Nanobody variants against NusG

The target was the transcription termination/antitermination protein NusG from the Terrabacteria group: MDLQEPRAWYIVQTVSKHEEQAKMNIELRVESLGMQEYIFNVLVPKKIVREKKKNGEYKEVEVILYPKYIFIDMIVTDDTWFMVRNTPLVTGFLGSSGGGAKPVPVSSEEMQTIFDLMGIKEEDKTEFEGEVGDQVEIISGNFKGSEGVIESIDLSKKIAVVLISMFGRATPAELSFSDLKVKK

The starting nanobody, numbered sequentially along its chain: QVQLQESGGGLVQPGGSLRLSCAASGFISIPGAMGWFRQAPGKEREFVAASNRFLSKTNYADSVKGRFTISTDNAKNTVYLQMNSLNSGDTAVYYCAAVGDLGKDLEREEDVNYWGQGTQVTVSS

This is the structural model for those sequences.
């Protein structure tokens, strides 16, 4: 059967913990079989995360976003499908159940979401350790130097409403997590 | 670290509607499958609905098909359950659930990697 689909990204399952080796194996076959006009990119989506070491210092650690999976930017044909499917450490295309079912392409919207995740360069500020009721110090912005109590937290916007004592009155202020330090 | 937080539960009359929300935080990557289970008093927890955003696939338990609709907000990492035409059989604690493995659907309790704490839905006259 002549299978040819428009160029798209596809999700390919690999042997666990062998994502990079599977990527390399595919890339070698693209070169040896001359498939550069059909297979354009092989991606193991990753981001850098800061981890706290035992001595209190941080190190940057690379984290694979989707273990067991790689993403291939390709034109699916009978030949490219067969080559990828039979590459060592590849177990198949996601969304294909066999029996001639076509691989399911990743939508442009979902691929953009993955690219955006890979572009995040520092630790996720949702690691903010404050809870409602915690006392915080304000370390930047218009209220720098003040203290207050967290009244509410909006994780999606990465803000907290903090009750700040001003002139003897508790005044709510919406502050970014990055403006706050939880007092312990 | 990883947290699923449900909201929107409450008391409703038969035939009424409720919308549940589940906000996910602390995930390194966006889960492919997210969804809902429920547990009525004295019963086992059962599957309600799931969405897989990479496969553009939704599944529903037969008992809610046509009445419940699952949807997602990619920008907010949130899944919703719109529950219409509620009846007494829908009374339960509703749990948000997520699976980290892209190749697994969210239909069986044993495949769930992350659970929320639950929100109570009560349908009574």
């Amino acid at each position: 059967m002549d299978l040819q689909e428009p160029r798209a990204w596809y999700i390919v399952q690999t042997v666990s913990k062998h994502e990079e080796q599977a990527k390399m194996n595919i890339e070698l076959r693209v070169e040896s079989l001359g498939m550069q006009e059909y297979i354009f990119n092989v991606l193991v989506p990753k981001k850098i995360v800061r981890e706290k070491k035992k001595n209190g210092e941080y190190k940057e650690v690379e984290v694979i976003l989707y273990p067991k999976y790689i993403f291939i930017d390709m034109i699916v044909t009978d030949d490219t499908w067969f080559m990828v499917r039979n590459t060592p450490l590849v177990t198949g295309f996601l969304g294909s159940s066999g029996g001639g079912a076509k691989p399911v392409p990743v939508s442009s919207e979902e691929m953009q979401t993955i690219f955006d995740l890979m572009g995040i360069k520092e630790e996720d500020k949702t690691e903010f350790e404050g809870e409602v009721g915690d006392q915080v110090e304000i370390i930047s912005g218009n209220f720098k130097g003040s203290e207050g109590v967290i009244e509410s937290i909006d994780l999606s916007k990465k803000i907290a409403v903090v009750l700040i004592s001003m002139f003897g009155r508790a005044t709510p202020a919406e502050l970014s997590f990055s403006d706050l330090k939880v007092k312990k | 670290q990883v947290q699923l937080q449900e909201s929107g539960g409450g008391l409703v009359q038969p035939g009424g509607s409720l919308r549940l929300s589940c906000a996910a935080s602390g995930f390194i990557s966006i889960p492919g499958a997210m969804g809902w289970f429920r547990q009525a008093p004295g019963k086992e927890r059962e599957f309600v609905a799931a969405s897989n955003r990479f496969l553009s696939k939704t599944n529903y338990a037969d008992s809610v098909k046509g009445r419940f609709t699952i949807s997602t907000d990619n920008a907010k990492n949130t899944v919703y359950l719109q529950m219409n035409s509620l009846n007494s059989g829908d009374t339960a604690v509703y749990y948000c659930a997520a699976v980290g493995d892209l190749g697994k659907d969210l239909e069986r309790e044993e495949d769930v990697n992350y659970w929320g704490q639950g929100t109570q839905v009560t349908v009574s006259s």

Every structure and outcome here was computed, and none was measured.

The first variant made two CDR3 swaps, E107->S and R108->L, at residues with no steady target contact. The predicted consequence was stronger binding, and this became the incumbent. Neither new residue made steady contact either, so the interface offered no direct explanation.

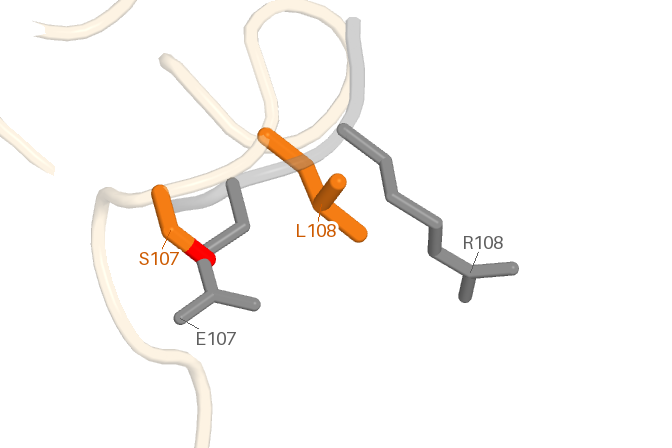
E107->S and R108->L, with no target residue near enough to draw; close-ups show old side chains gray, new ones orange and target residues blue. The close-ups each come from a single predicted structure, whose polar contacts are dashed; the text follows the consensus of the predictions, so the two can differ.

Next came I28->F, S29->N, L55->N and D101->E. In CDR1, I28 lay against target V63, while S29 touched target L65 and Y66 and hydrogen-bonded to the L65 backbone. In CDR2, L55 met target L94 and V104. In CDR3, D101 formed a salt bridge with target K68 and a hydrogen bond with Y69. Grafting these onto the incumbent greatly loosened its predicted grip, leaving no reliable placement. Polar asparagine may have suited L55's greasy patch poorly, and the longer glutamate may have overshot its partners.

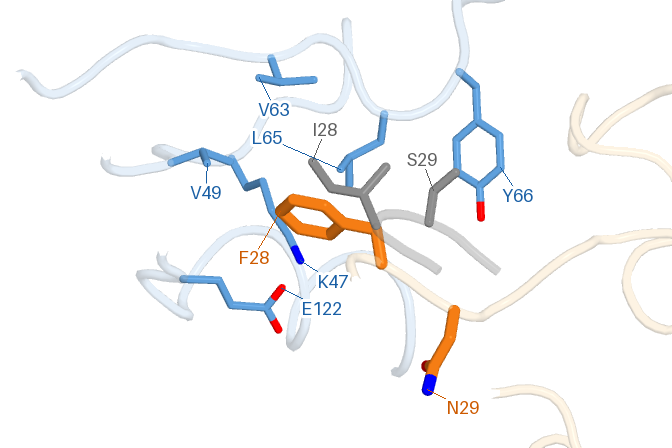
I28->F and S29->N on the earlier pose, near target K47, V63, L65 and Y66.

R53->D, F54->L and L102->K altered a salt bridge to target E110 and two hydrophobic contacts: F54 against target I11, Y66, E110 and I114, and L102 against target I11, Y66 and Y69. With these applied, predicted binding was sharply reduced, and the nanobody had no dependable position. Aspartate could have repelled E110, and lysine would have brought charge into a nonpolar cluster.

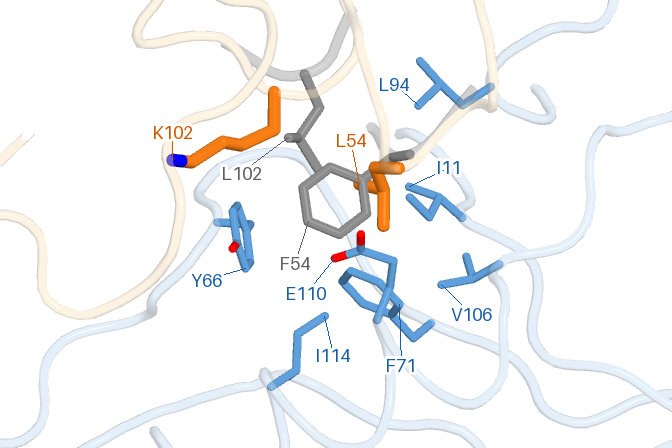
F54->L and L102->K on the earlier pose, near target I11, Y66, F71 and I114.

I28->L, S29->F and L55->F changed the residues facing target V63, L65/Y66 and L94/V104, respectively. The modelled complex formed far less readily, with no trustworthy geometry. All three new side chains were hydrophobic, so shape may have been the trouble, particularly with a ring replacing the small, hydrogen-bonding serine.

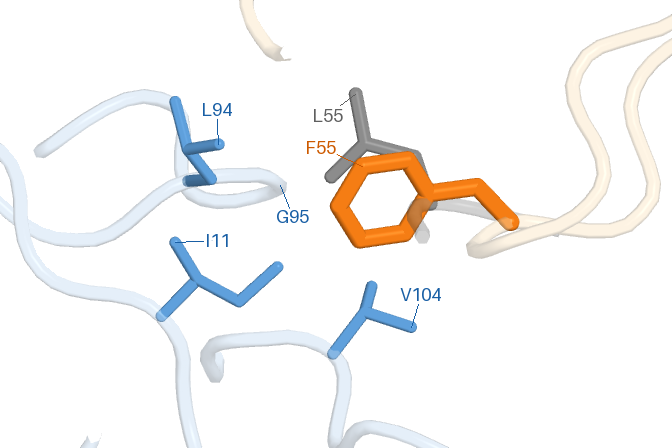
L55->F near target I11, L94, G95 and V104.

I28->F, R53->K and L102->I revisited the contacts with target V63, E110 and I11/Y66/Y69. The consequence was much weaker predicted binding and an unresolved binding mode. Lysine kept the charge, so suspicion fell more on the bulk at 28 or isoleucine's branching next to the backbone at 102, though neither was isolated.

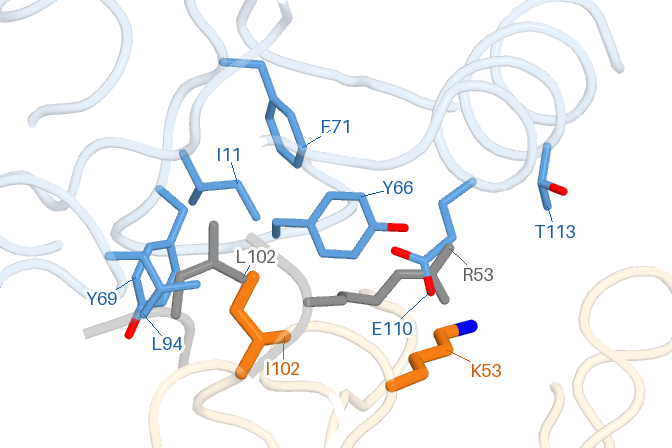
L102->I and R53->K near target I11, Y66, Y69 and E110.

F54->L, at the ring lying against target I11, Y66 and I114, was then paired with D105->N, at a CDR3 residue without steady contact. The pair greatly loosened the incumbent's modelled grip, and no convincing complex emerged. Leucine probably could not fill the ring's space, although the lost charge at 105 may also have mattered.

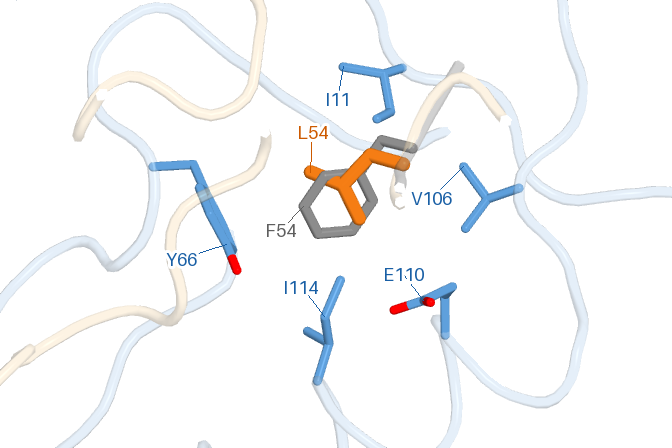
F54->L on the earlier pose, near target I11, Y66, V106, E110 and I114.

The following variant combined I30->L, N52->R and L108->R. Only I30 engaged the target, touching helix residues T113 and L117 and hydrogen-bonding through its backbone to Y66. With these swaps, expected binding fell steeply and the placement became uncertain. The contacts did not reveal why, though L108->R undid part of the first variant.

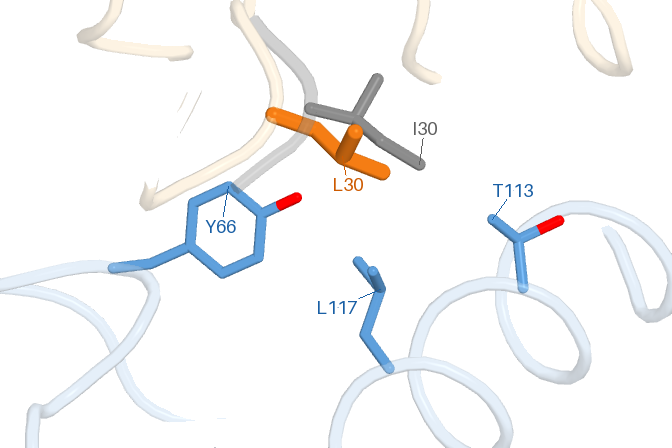
I30->L on the earlier pose, near target Y66, T113 and L117.

S29->Y, R53->Y, L55->N and L102->N replaced the serine bonded to target L65, the arginine paired with target E110, and the leucines on target L94 and I11. The complex was predicted to form far less readily and lacked a credible arrangement. Making both leucines polar likely sacrificed hydrophobic burial, while tyrosine may have crowded position 29.

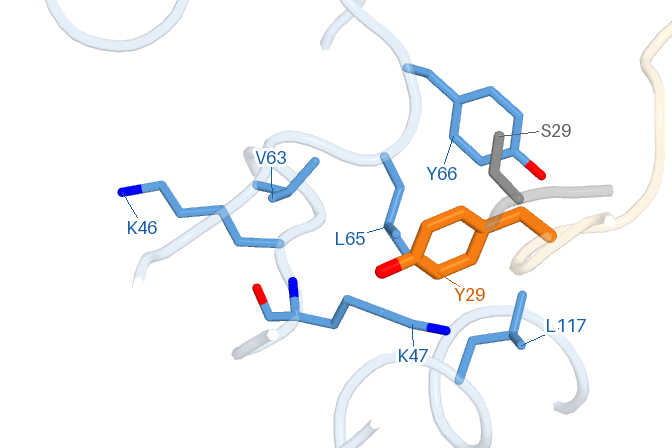
S29->Y on the earlier pose, near target K47, V63, L65 and Y66.

I30->F, D101->I and L102->F changed contacts with the target's helix, its K68/Y69 pair and its I11/Y66/Y69 cluster, respectively. The computed consequence was severely weakened binding, without a well-defined interface. Isoleucine could make neither of aspartate's polar interactions, and the rings may have been too large.

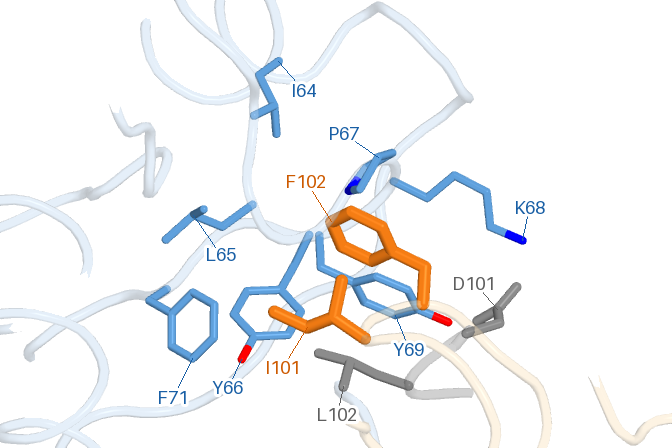
L102->F and D101->I on the earlier pose, near target Y66, K68, Y69 and F71.

I30->L, at the contact with target T113 and L117, returned alongside G100->L, L106->I and V112->I, three CDR3 swaps at residues without steady contact. Grafting them on improved the predicted grip, giving a new incumbent. L30 kept isoleucine's contacts, the other three stayed off the target, and binder F54 gained target V106. The CDR3 swaps may have steadied the loop, but none could be credited individually. Leucine at 30 was evidently tolerable, so its earlier setback probably involved the accompanying arginines.

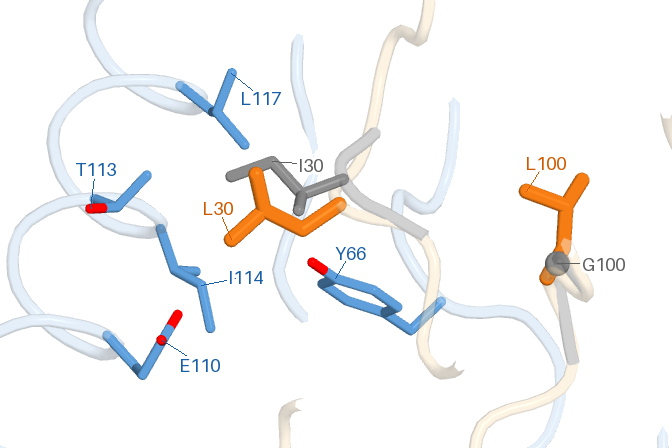
I30->L and G100->L near target Y66, T113, I114 and L117.

R53->E, F54->I and L55->E rewrote the CDR2 stretch touching target E110, I11/Y66/V106/I114 and L94/V104. With these applied, modelled binding was drastically reduced, and no orientation was convincing. The likely costs were the missing ring and two new acids, one beside target E110 and one on a hydrophobic surface.

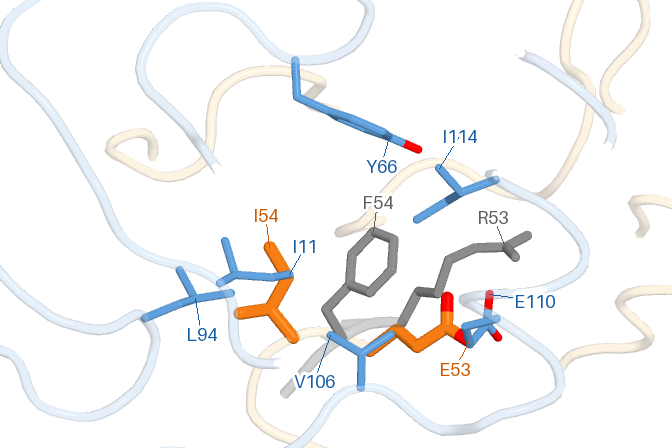
F54->I and R53->E on the earlier pose, near target I11, Y66, E110 and I114.

S29->Y and L30->R, at the contacts with target L65, Y66 and the helix, were combined with L102->I and G103->M. L102 by then also touched target L94, and G103's backbone hydrogen-bonded to target Y69. The predicted complex formed much less readily and could not be placed reliably. Three side chains had grown, so crowding was plausible, as was a mismatch between arginine and target L117.

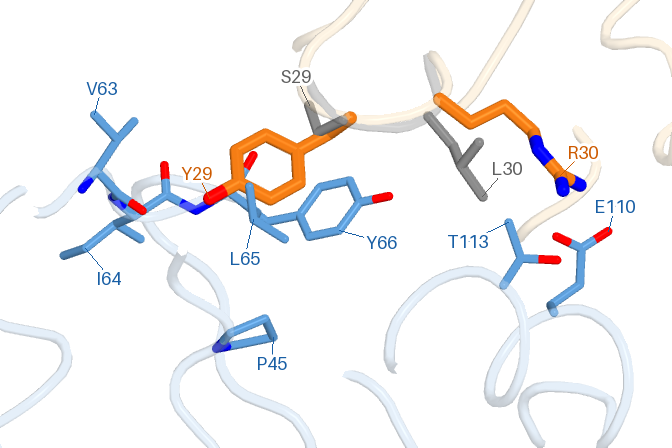
S29->Y and L30->R on the earlier pose, near target V63, L65, Y66 and T113.

S29->A, L30->S, R53->K and G103->L addressed the residues hydrogen-bonded to target L65, Y66 and Y69, plus the salt bridge to target E110. The consequence was far weaker predicted binding, although contacts could still be read. A29 lost the hydrogen bond to L65, and S30 kept its backbone bond but lost T113 and L117. K53 retained the salt bridge. L103 kept its backbone bond and added contact with target Y69 and L94, while binder D101 stopped packing against Y69. The CDR1 losses probably outweighed that gain.

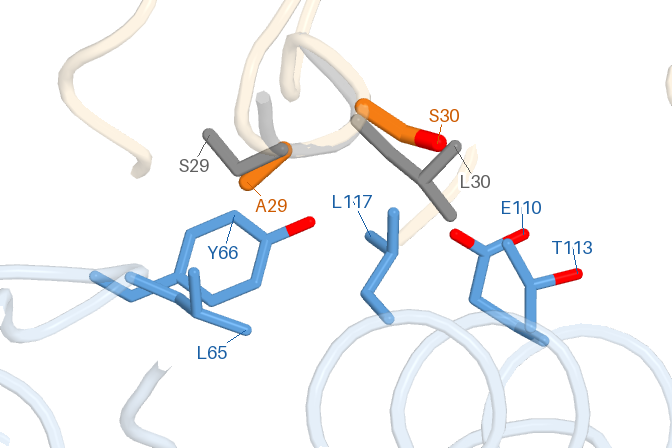
L30->S and S29->A, with the old binder laid onto the new pose, near target L65, Y66, T113 and L117.

N52->K and S56->G in CDR2, with N113->D in CDR3, changed residues lacking steady target contact. Grafting them on tightened the predicted grip, and this variant became the incumbent. K52 and D113 stayed off the target, but the backbones of G56 and L55 now hydrogen-bonded to target E110. Binder R53 lost its salt bridge and packing there, and L30 lost target T113. Glycine's flexibility may have let the loop turn its backbone toward the acid, though that swap was not tested alone.

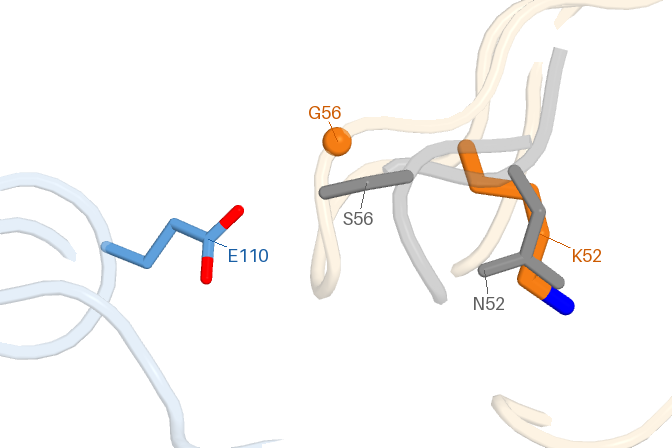
S56->G and N52->K near target E110.

L30->V, F54->Y, L55->Y and L102->I altered the hydrophobic contacts with target L117, I11/Y66/I114, L94/V104/V106 and I11/Y66/Y69, respectively. With these applied, expected binding dropped heavily, and the binding mode was indeterminate. Even fairly conservative swaps may have spoiled a close fit, with tyrosine's hydroxyl hard to bury.

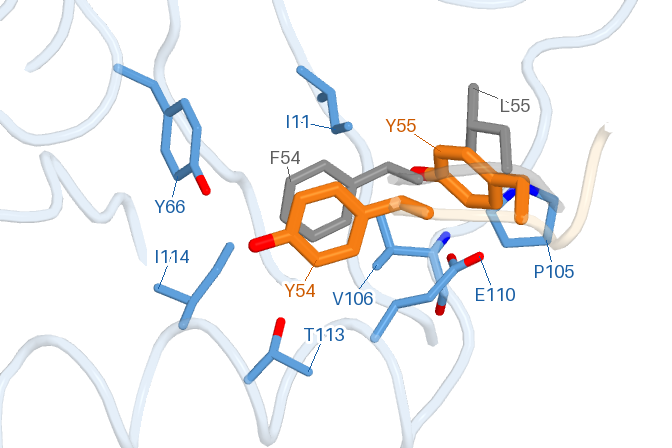
L55->Y and F54->Y on the earlier pose, near target I11, Y66, V106 and I114.

R53->P replaced an arginine that now only grazed target E110, and S107->E restored a glutamate at a position off the interface. The modelled complex formed about as readily, and the incumbent stayed. P53 rested against E110 and binder framework residue N74 hydrogen-bonded to it, while L55 lost its own E110 bond and its contact with target V104. These changes may have cancelled out, and a positive charge at 53 appeared dispensable in this background.

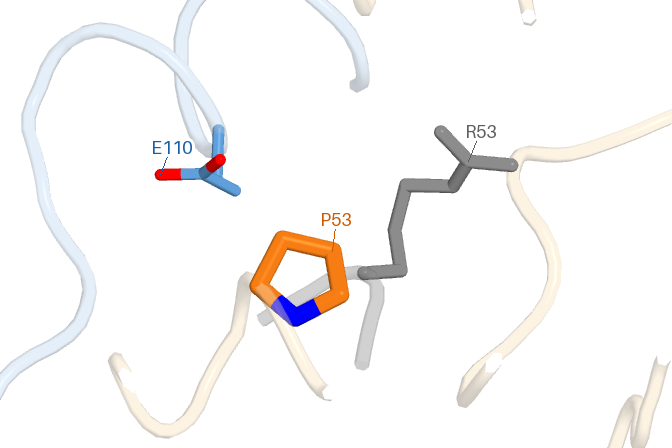
R53->P near target E110.

The best design carried I30->L, N52->K, S56->G, G100->L, L106->I, E107->S, R108->L, V112->I and N113->D. Its predicted binding was far better than the start's, with a confidently modelled interface: QVQLQESGGGLVQPGGSLRLSCAASGFISLPGAMGWFRQAPGKEREFVAASKRFLGKTNYADSVKGRFTISTDNAKNTVYLQMNSLNSGDTAVYYCAAVLDLGKDISLEEDIDYWGQGTQVTVSS

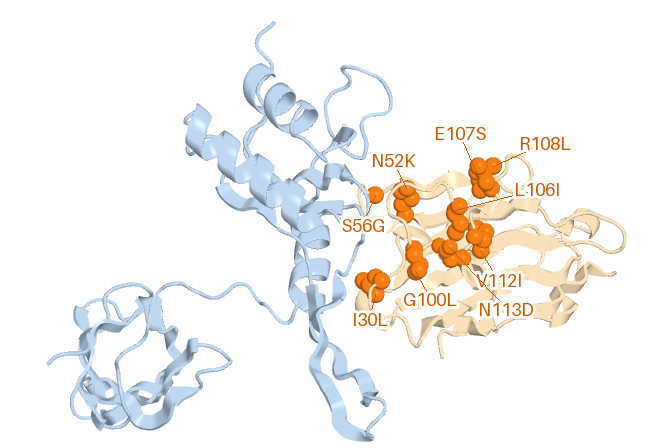
The final complex, target pale blue and binder pale orange, with side chains that differ from the start as orange spheres.

The predictions favored a closely fitted hydrophobic core: binder F54 and L102 around target I11 and Y66, L55 on target L94, V104 and V106, I28 against target K47 and V63, and leucine or isoleucine at 30 against target L117. Around it they favored a small hydrogen-bonding serine at 29 for the target's L65 backbone, aspartate at 101 for target K68 and Y69, and glycines at 56 and 103, whose backbones bonded to target E110 and Y69.

They disfavored variants that put charged or polar groups into that core, replaced F54, or added bulk at 28, 29 or 103, although swaps always came in groups and individual blame remained an inference. Every predicted gain left the core's chemistry intact and came from variants that mainly changed nearby loop residues with no steady target contact.